Tuning a nanobody against a ginger NTF2 domain

The binder covers a surface where helices meet strands and their connecting loop on an NTF2 domain-containing protein from Zingiber officinale. All structures and binding outcomes here are computed, not measured.

Target: MAFANQYYQILASSPQLLFRFYKEGSTLRRLDHRGEMISVTGMDAIKEKLLSVDYSEYRAEIKTVDGQKSMNGCLTVLVAGYLTGKDDGKKKFAQFFMLAPQDKGYNVLNDIFRLLAPEQAQDAAMRLLVK

Starting nanobody: QVQLVEYGGGSVQAGGYLRLSCVASGSTYSIFTMGWYRQAPGKERELVASINLVGKTNYADSVKGRFTISRDNAKNTVYLQMNSLKPEDTAVYYCAAQGPISFGDPYWGQGTQVTVSS

Predicted structure:
């Protein structure tokens, strides 16, 4: 999907430009320093929030992209993959976007980002199922 | 709404060079990819070169090594340096701009004539 490739390319190479995907009415959902999900609305606040994370130290590996039409010409997009850090191993993530139509294209209206639990807990459960 | 204005067209002899520029105005913060297309008389409009927001370029095979596209994001301007010009490069050159997630036609400029005489 061209959107996902472009988004994560810019995240990796020029994260100061990510805010240009959004519009004034857009809302981001992100974890704060306490591990609570917070909402950030508006172009200035979104730009500041995106810059507060040092994305230049990460590379995204997209594993799956799913898209679906929604109301009012919007598109929902779910991305799952890994973020690989300079000093960390891989961190699994999921990111949900709602894309709203604009003149000759779309903007990101909603954006929810989550880091996901390690696979180790799932592997342990599978071993319990085998006799 | 985005408006595009091309500059720098003209006439030159084969082997010469020209530099085109295109300035975008309006809702320019949403522009991600800019580029140049050309249309010779009786032919379809074809891509010459494009450049995305982070500077990745794409060129038609017929211009590789001779033409260079660049952009200035602060000025919302795209440039096309055209070297070693050939009579077959004669065409109207159009600036184009697209947002991050687009369907349908890009925004187009009015076009600028480039004429290369032998």
């Amino acid at each position: 999907m061209a959107f996902a490739n472009q988004y994560y390319q810019i995240l990796a190479s020029s994260p100061q430009l990510l805010f240009r995907f959004y519009k004034e009415g857009s809302t981001l959902r992100r974890l704060d320093h306490r591990g609570e999900m917070i909402s950030v609305t508006g172009m200035d606040a979104i730009k500041e929030k995106l810059l507060s994370v040092d994305y230049s130290e990460y590379r995204a590996e997209i594993k799956t992209v799913d898209g679906q039409k929604s109301m009012n010409g919007c598109l929902t997009v779910l991305v799952a993959g890994y973020l690989t850090g300079k000093d960390d191993g891989k961190k699994k993530f999921a990111q949900f976007f709602m894309l709203a139509p604009q003149d000759k294209g779309y903007n990101v209206l909603n954006d929810i980002f989550r880091l996901l639990a390690p696979e180790q807990a799932q592997d342990a459960a599978m071993r319990l199922l085998v006799k | 709404q985005v408006q595009l204005v091309e500059y720098g067209g003209g006439s030159v002899q084969a082997g010469g060079y020209l530099r085109l520029s295109c300035v975008a105005s309006g809702s320019t913060y949403s522009i991600f990819t800019m580029g140049w297309y050309r249309q010779a008389p009786g032919k379809e409009r074809e891509l010459v070169a494009s450049i995305n927001l982070v500077g990745k370029t794409n060129y038609a095979d017929s211009v590789k090594g001779r033409f260079t596209i660049s952009r200035d994001n602060a000025k919302n301007t795209v440039y096309l340096q055209m070297n070693s010009l050939k009579p077959e490069d004669t065409a109207v050159y159009y600036c184009a701009a697209q947002g991050p997630i687009s369907f349908g036609d890009p925004y187009w400029g009015q076009g600028t004539q480039v004429t290369v005489s032998s």

Numbering is sequential along each chain, rather than by an antibody scheme. Each trial makes substitutions in the nanobody's binding loops (CDRs) and is compared with the parent, the best design so far.

1. Problem: Where does Phe32Tyr+Leu53Tyr+Ile101Phe+Asp105Gly stand relative to the parent in predicted binding? Solution: Behind it. These substitutions add aromatic bulk or hydroxyls across all three CDRs and remove a CDR3 charge. Neither parent nor variant docks reliably, so contacts cannot explain the decline.

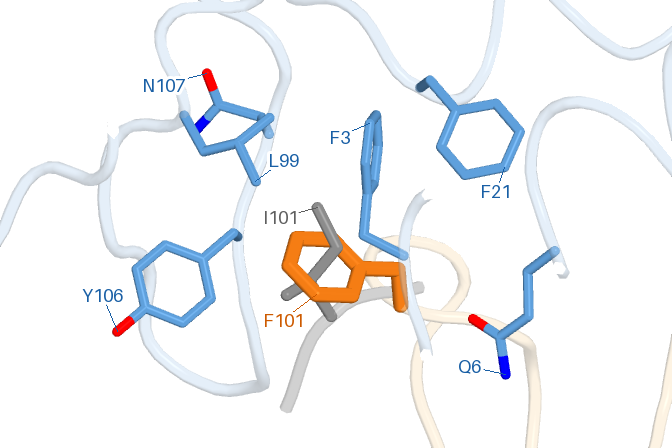
Ile101Phe near target Phe3, Phe21 and Tyr106, with the old side chain gray, the new one orange and target residues blue. Only one of the repeated predictions is pictured each time, with dashes for its possible hydrogen bonds; the description keeps to bonds found in a majority of the models.

2. Problem: Could Leu53Gln+Lys56Asn+Pro100Thr+Ile101Leu give a tighter predicted hold? Solution: No, a looser one. CDR2 gains neutral amides and CDR3 loses a rigid proline, but the binder's placement remains uncertain, leaving the cause unknown.

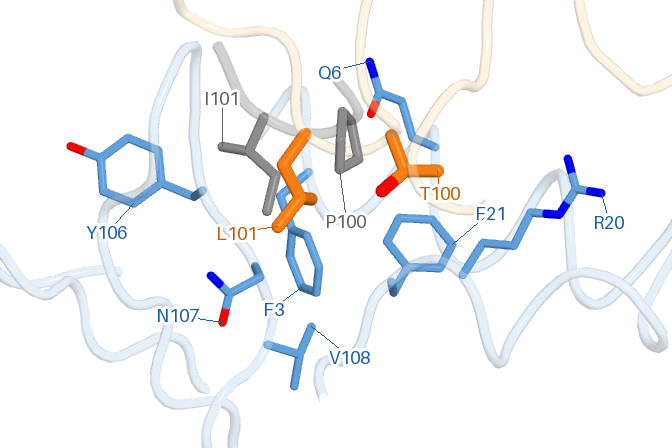
Ile101Leu and Pro100Thr near target Phe3, Arg20, Phe21 and Tyr106.

3. Problem: Would dropping Phe32Leu+Thr33Asn+Phe103Tyr+Tyr107Gln from the panel mean missing a better binder? Solution: No, predicted binding declines. CDR1 and CDR3 each lose an aromatic ring, again with no dependable pose to interpret.

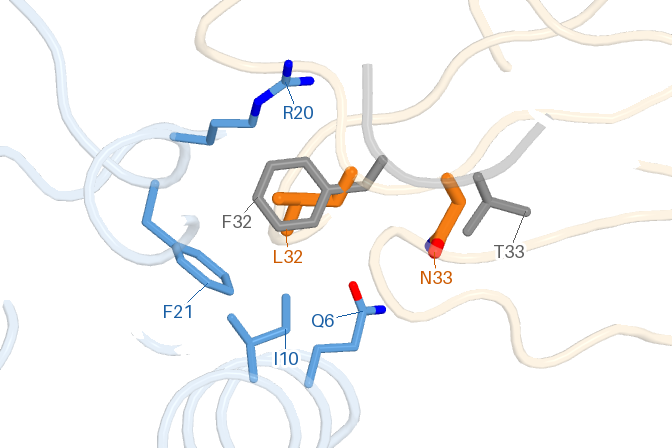
Phe32Leu and Thr33Asn near target Gln6, Ile10, Arg20 and Phe21.

4. Problem: Suppose someone swaps in Tyr29Ser+Phe32Tyr+Pro100Ile+Phe103Arg. Is that a predicted upgrade? Solution: Yes, and this becomes the parent, now with a credible pose. In CDR1, Ser29 grazes target Arg20 and Tyr22, while Tyr32 rests against target Gln6 and Ile10 and hydrogen-bonds to Gln9. In CDR3, Arg103 lies against target Tyr106, and Ile100 meets target Phe21 and pairs backbones with Tyr106. Replacing proline frees a backbone NH, which may help, but no substitution earns individual credit.

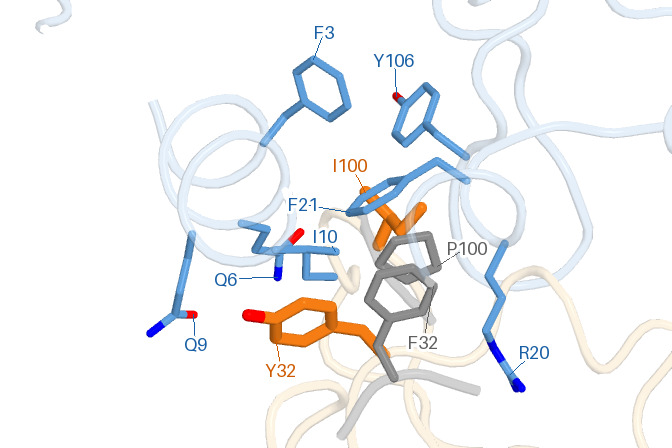
Phe32Tyr and Pro100Ile near target Gln6, Gln9, Ile10, Phe21 and Tyr106.

5. Problem: Would Ser29Arg+Ser30Pro+Gly99His+Ile100Lys strengthen the modelled grip? Solution: No, it weakens greatly, and the pose becomes unreliable. Proline cannot reproduce Ser30's hydrogen bond to target Gln102, and lysine puts a charge where Ile100 meets nonpolar target Phe21. Either could contribute.

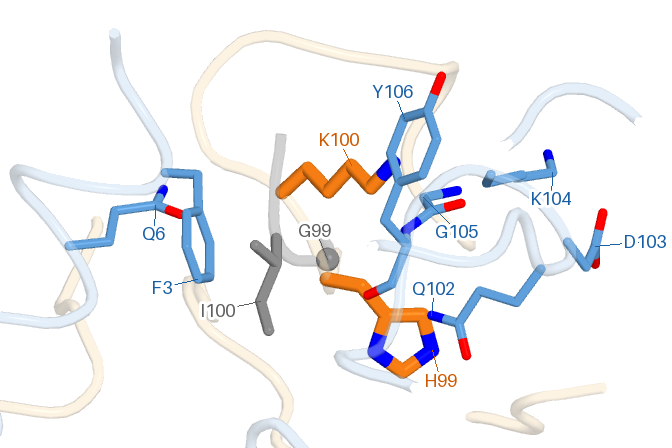
Ile100Lys and Gly99His laid onto the parent's pose, near target Phe3, Gln102 and Tyr106.

6. Problem: How does Tyr32Thr+Tyr107Trp compare with the parent in predicted binding? Solution: It falls behind and has no trustworthy pose. Threonine probably cannot span Tyr32's contacts with the target helix. Tryptophan lacks the hydroxyl of CDR3's Tyr107, a residue that hydrogen-bonds to both side chain and backbone of target Asp103. The effects cannot be separated.

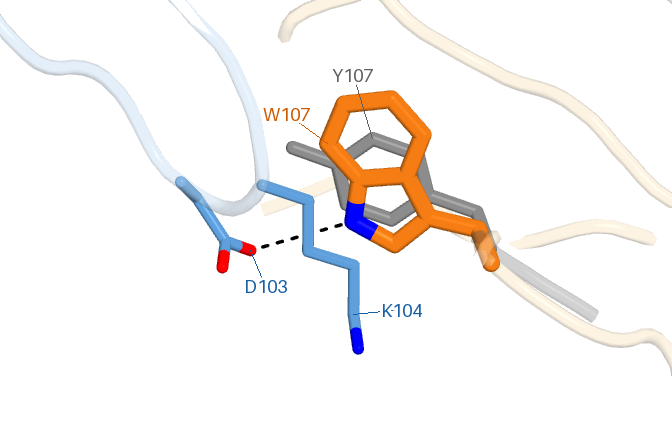
Tyr107Trp beside target Asp103 and Lys104.

7. Problem: Could Ser29Thr tighten the predicted hold? Solution: No, it stays similar, and the parent stands. Threonine, like serine, only brushes target Arg20, suggesting room for an extra methyl at this edge. Binder Ile100 trades its backbone hydrogen bond with target Tyr106 for one with Gln6.

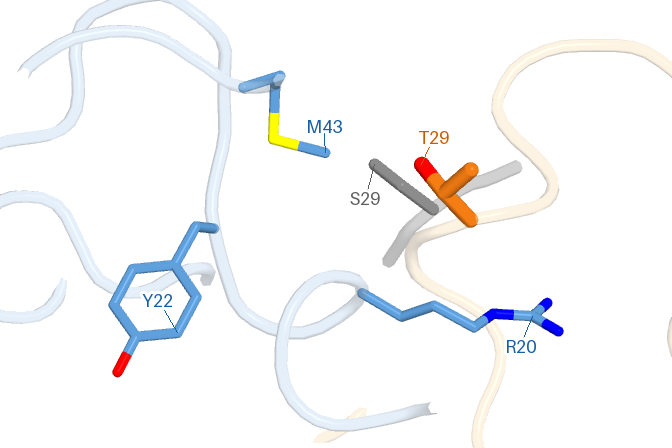
Ser29Thr near target Arg20, Tyr22 and Met43.

8. Problem: Would leaving out Asp105Arg mean missing a better binder? Solution: No, predicted binding drops, and the docking turns uncertain. In the parent, CDR3's Asp105 just reaches target Lys104, so reversing its charge plausibly introduces repulsion.

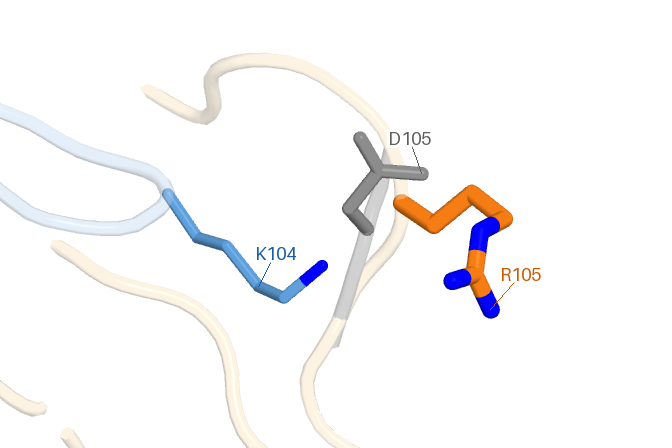
Asp105Arg beside target Lys104.

9. Problem: Suppose Gly99Leu goes in. Is that a predicted upgrade? Solution: Yes, a large one, and it is carried forward. Glycine at this CDR3 position hardly touches target Lys104, whereas leucine packs against target Gln102. Binder Ile101 also gains packing with target Phe21 and Asn107. Leucine may fill a gap and steady the loop, apparently outweighing the loss of binder Thr28's and Tyr32's hydrogen bonds to target Arg20 and Gln9, and of Val54's packing on target Ile10.

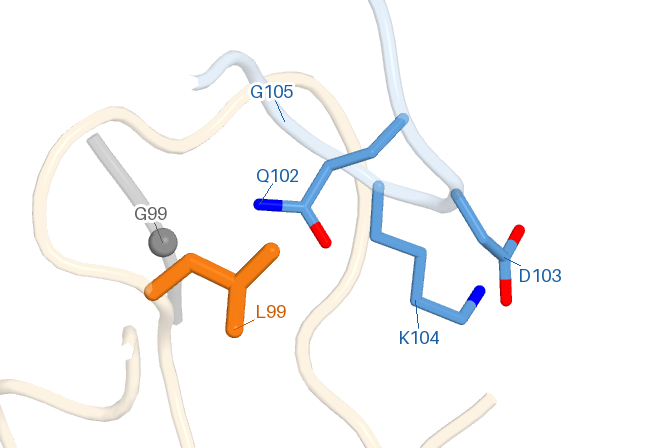
Gly99Leu beside target Gln102, Asp103, Lys104 and Gly105.

10. Problem: Would Ser29His+Tyr32Gln+Ser102Pro+Asp105Tyr strengthen the predicted grip? Solution: No, it weakens sharply. His29 keeps the backbone hydrogen bond to target Arg20, and Pro102 and Tyr105 make only glancing contacts, like their predecessors. Gln32, however, merely skims target Gln6 and gives up tyrosine's packing on Ile10. That loss may matter, as may stiffening CDR3 or removing its negative charge.

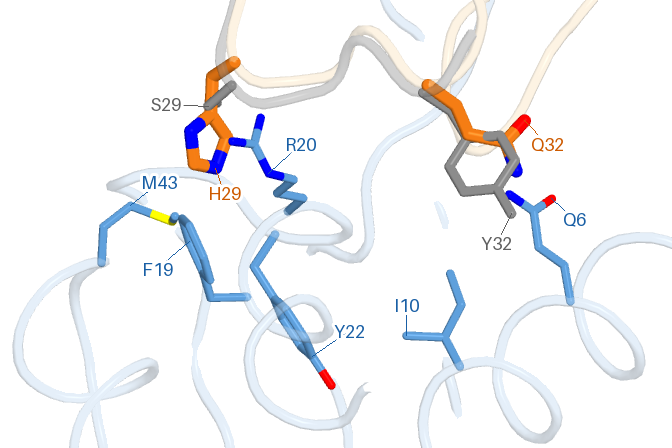
Ser29His and Tyr32Gln near target Gln6, Ile10, Arg20 and Tyr22.

11. Problem: Where does Leu99Lys+Arg103Phe stand in predicted binding? Solution: Far behind the parent. Lys99 leaves target Gln102 to touch Gly105 and hydrogen-bond to Asp103's backbone. Phe103 still packs against the target loop but loses arginine's backbone pairing with Lys104. Binder Ile100 loses packing with target Arg20, and Ile101 with Phe21 and Asn107. New CDR1 and CDR2 contacts with target Gln9 and Ile10 apparently cannot compensate for the unsettled CDR3.

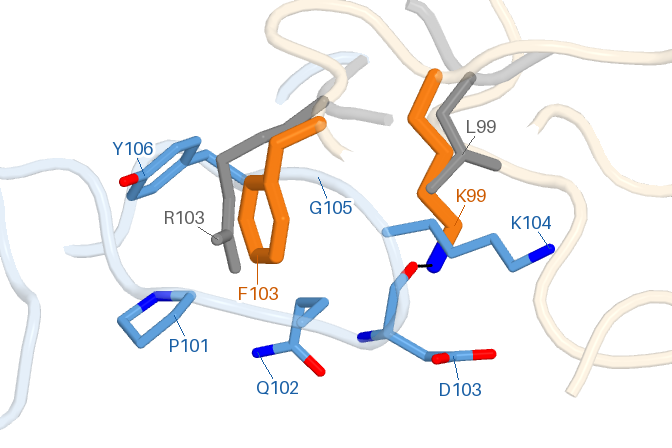
Arg103Phe and Leu99Lys along target Gln102, Asp103, Lys104, Gly105 and Tyr106.

12. Problem: Could Ser29Asn+Leu99Tyr+Pro106Ile+Tyr107Phe give a tighter modelled hold? Solution: No, a much looser one. Tyr99 adds contacts with target Asp103 and Lys104, and Ile106 gains a backbone hydrogen bond to Lys104. However, Phe107, lacking a hydroxyl, forfeits the hydrogen bonds to target Asp103. At target Arg20, Asn29 packs instead of hydrogen-bonding, and binder Ile100 loses its packing. These losses may outweigh the additions.

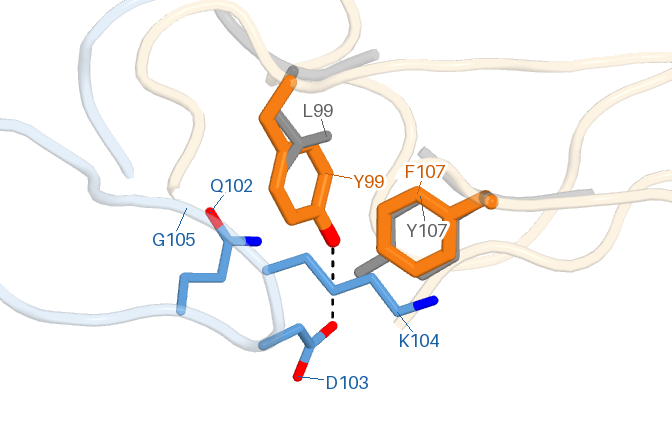
Leu99Tyr and Tyr107Phe beside target Gln102, Asp103 and Lys104.

13. Problem: Would omitting Ser29Tyr+Val54Leu+Leu99Lys+Ile100Pro mean missing a better binder? Solution: No, predicted binding falls steeply, with no convincing pose left. Tyr29 and Pro100 restore starting residues. Proline restricts the backbone where Ile100 hydrogen-bonds to target Gln6 and packs against Arg20 and Phe21, while lysine replaces the leucine resting on target Gln102. CDR2's Val54 only grazes target Ser14 and Leu17, making the CDR3 changes likelier suspects.

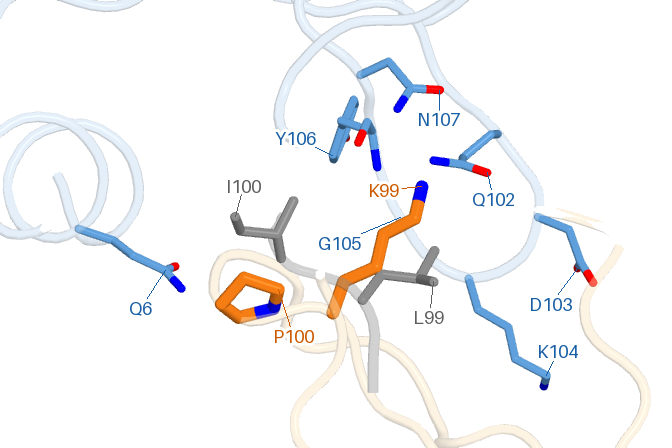
Ile100Pro and Leu99Lys laid onto the parent's pose, near target Gln6, Gln102 and Tyr106.

14. Problem: Suppose someone tries Asp105Glu. Is that a predicted upgrade? Solution: No, more of a wash, so the parent stays. Glutamate keeps the charge and adds reach, yet its contact with target Lys104 remains marginal.

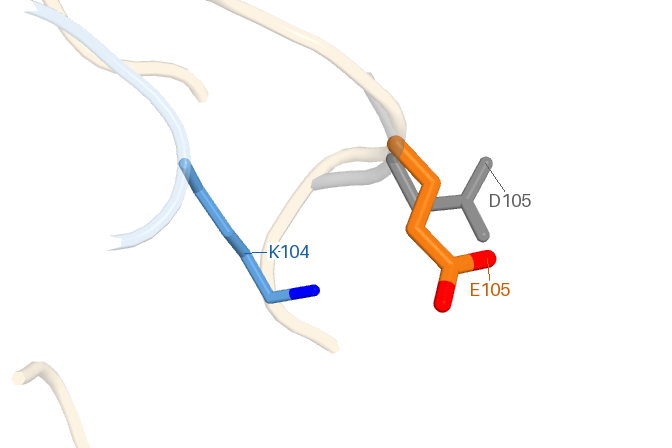
Asp105Glu beside target Lys104.

15. Problem: Would Ile100Leu+Ile101Glu+Arg103Ser+Asp105Tyr strengthen the computed grip? Solution: No, it weakens greatly, and the pose is no longer dependable. The parent's Ile101 nestles among target Phe3, Phe21, Leu99, Tyr106 and Asn107, a largely nonpolar pocket where burying glutamate should be costly. Serine also lacks Arg103's long chain for packing against target Gly105 and Tyr106. Neither explanation is tested alone.

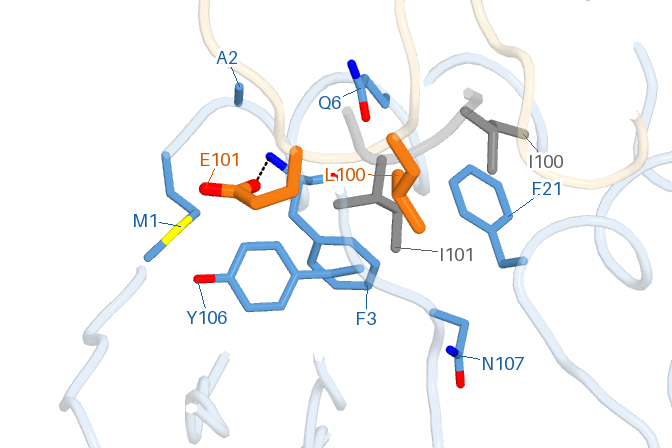
Ile101Glu and Ile100Leu near target Phe3, Gln6, Phe21 and Tyr106.

16. Problem: Where does Asp105Glu+Pro106Leu stand in predicted binding? Solution: Ahead of the parent, and both substitutions are kept. Glu105 now packs against target Lys104 and forms a salt bridge with it, while Leu106, like proline, scarcely touches that lysine. Binder Arg103 gains packing with target Lys104 and a hydrogen bond to Gly105's backbone. Since Asp105Glu alone changes little, removing proline may let CDR3 settle closer, though Pro106Leu is never tried by itself.

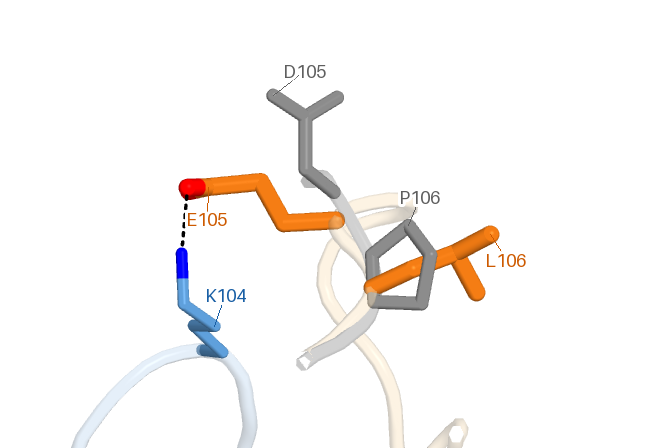
Asp105Glu and Pro106Leu beside target Lys104.

The best design overall carries Tyr29Ser+Phe32Tyr+Gly99Leu+Pro100Ile+Phe103Arg+Asp105Glu+Pro106Leu. It is predicted to bind far better than the start, with moderate confidence in the interface.

Final nanobody: QVQLVEYGGGSVQAGGYLRLSCVASGSTSSIYTMGWYRQAPGKERELVASINLVGKTNYADSVKGRFTISRDNAKNTVYLQMNSLKPEDTAVYYCAAQLIISRGELYWGQGTQVTVSS

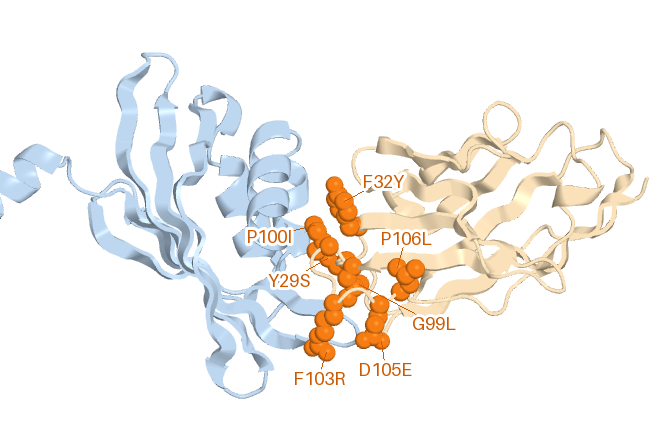
The final complex, with the target pale blue, the binder pale orange and side chains that differ from the start as orange spheres.

What does this target want? The predictions favor an interface carried mainly by CDR3. Nonpolar Ile100 covers target Ile10, Arg20 and Phe21, while Ile101 fills the pocket around target Phe3, Phe21 and Tyr106 and pairs backbones with that tyrosine. Leucine at binder position 99, against target Gln102, is the clearest individual gain.

Along the target's loop, the predictions favor long, polar partners: Arg103 against its backbone, Glu105 (alongside Leu106) opposite target Lys104, and Tyr107 hydrogen-bonding to target Asp103. In CDR1, they favor Tyr32 against target Gln6 and Ile10, and a small residue at 29 near target Arg20.

They disfavor arginine at binder position 105. With less certainty, because these substitutions come only in combinations, they also disfavor charges at binder positions 99 to 101, proline at 100, and replacing the tyrosine at 32 or 107.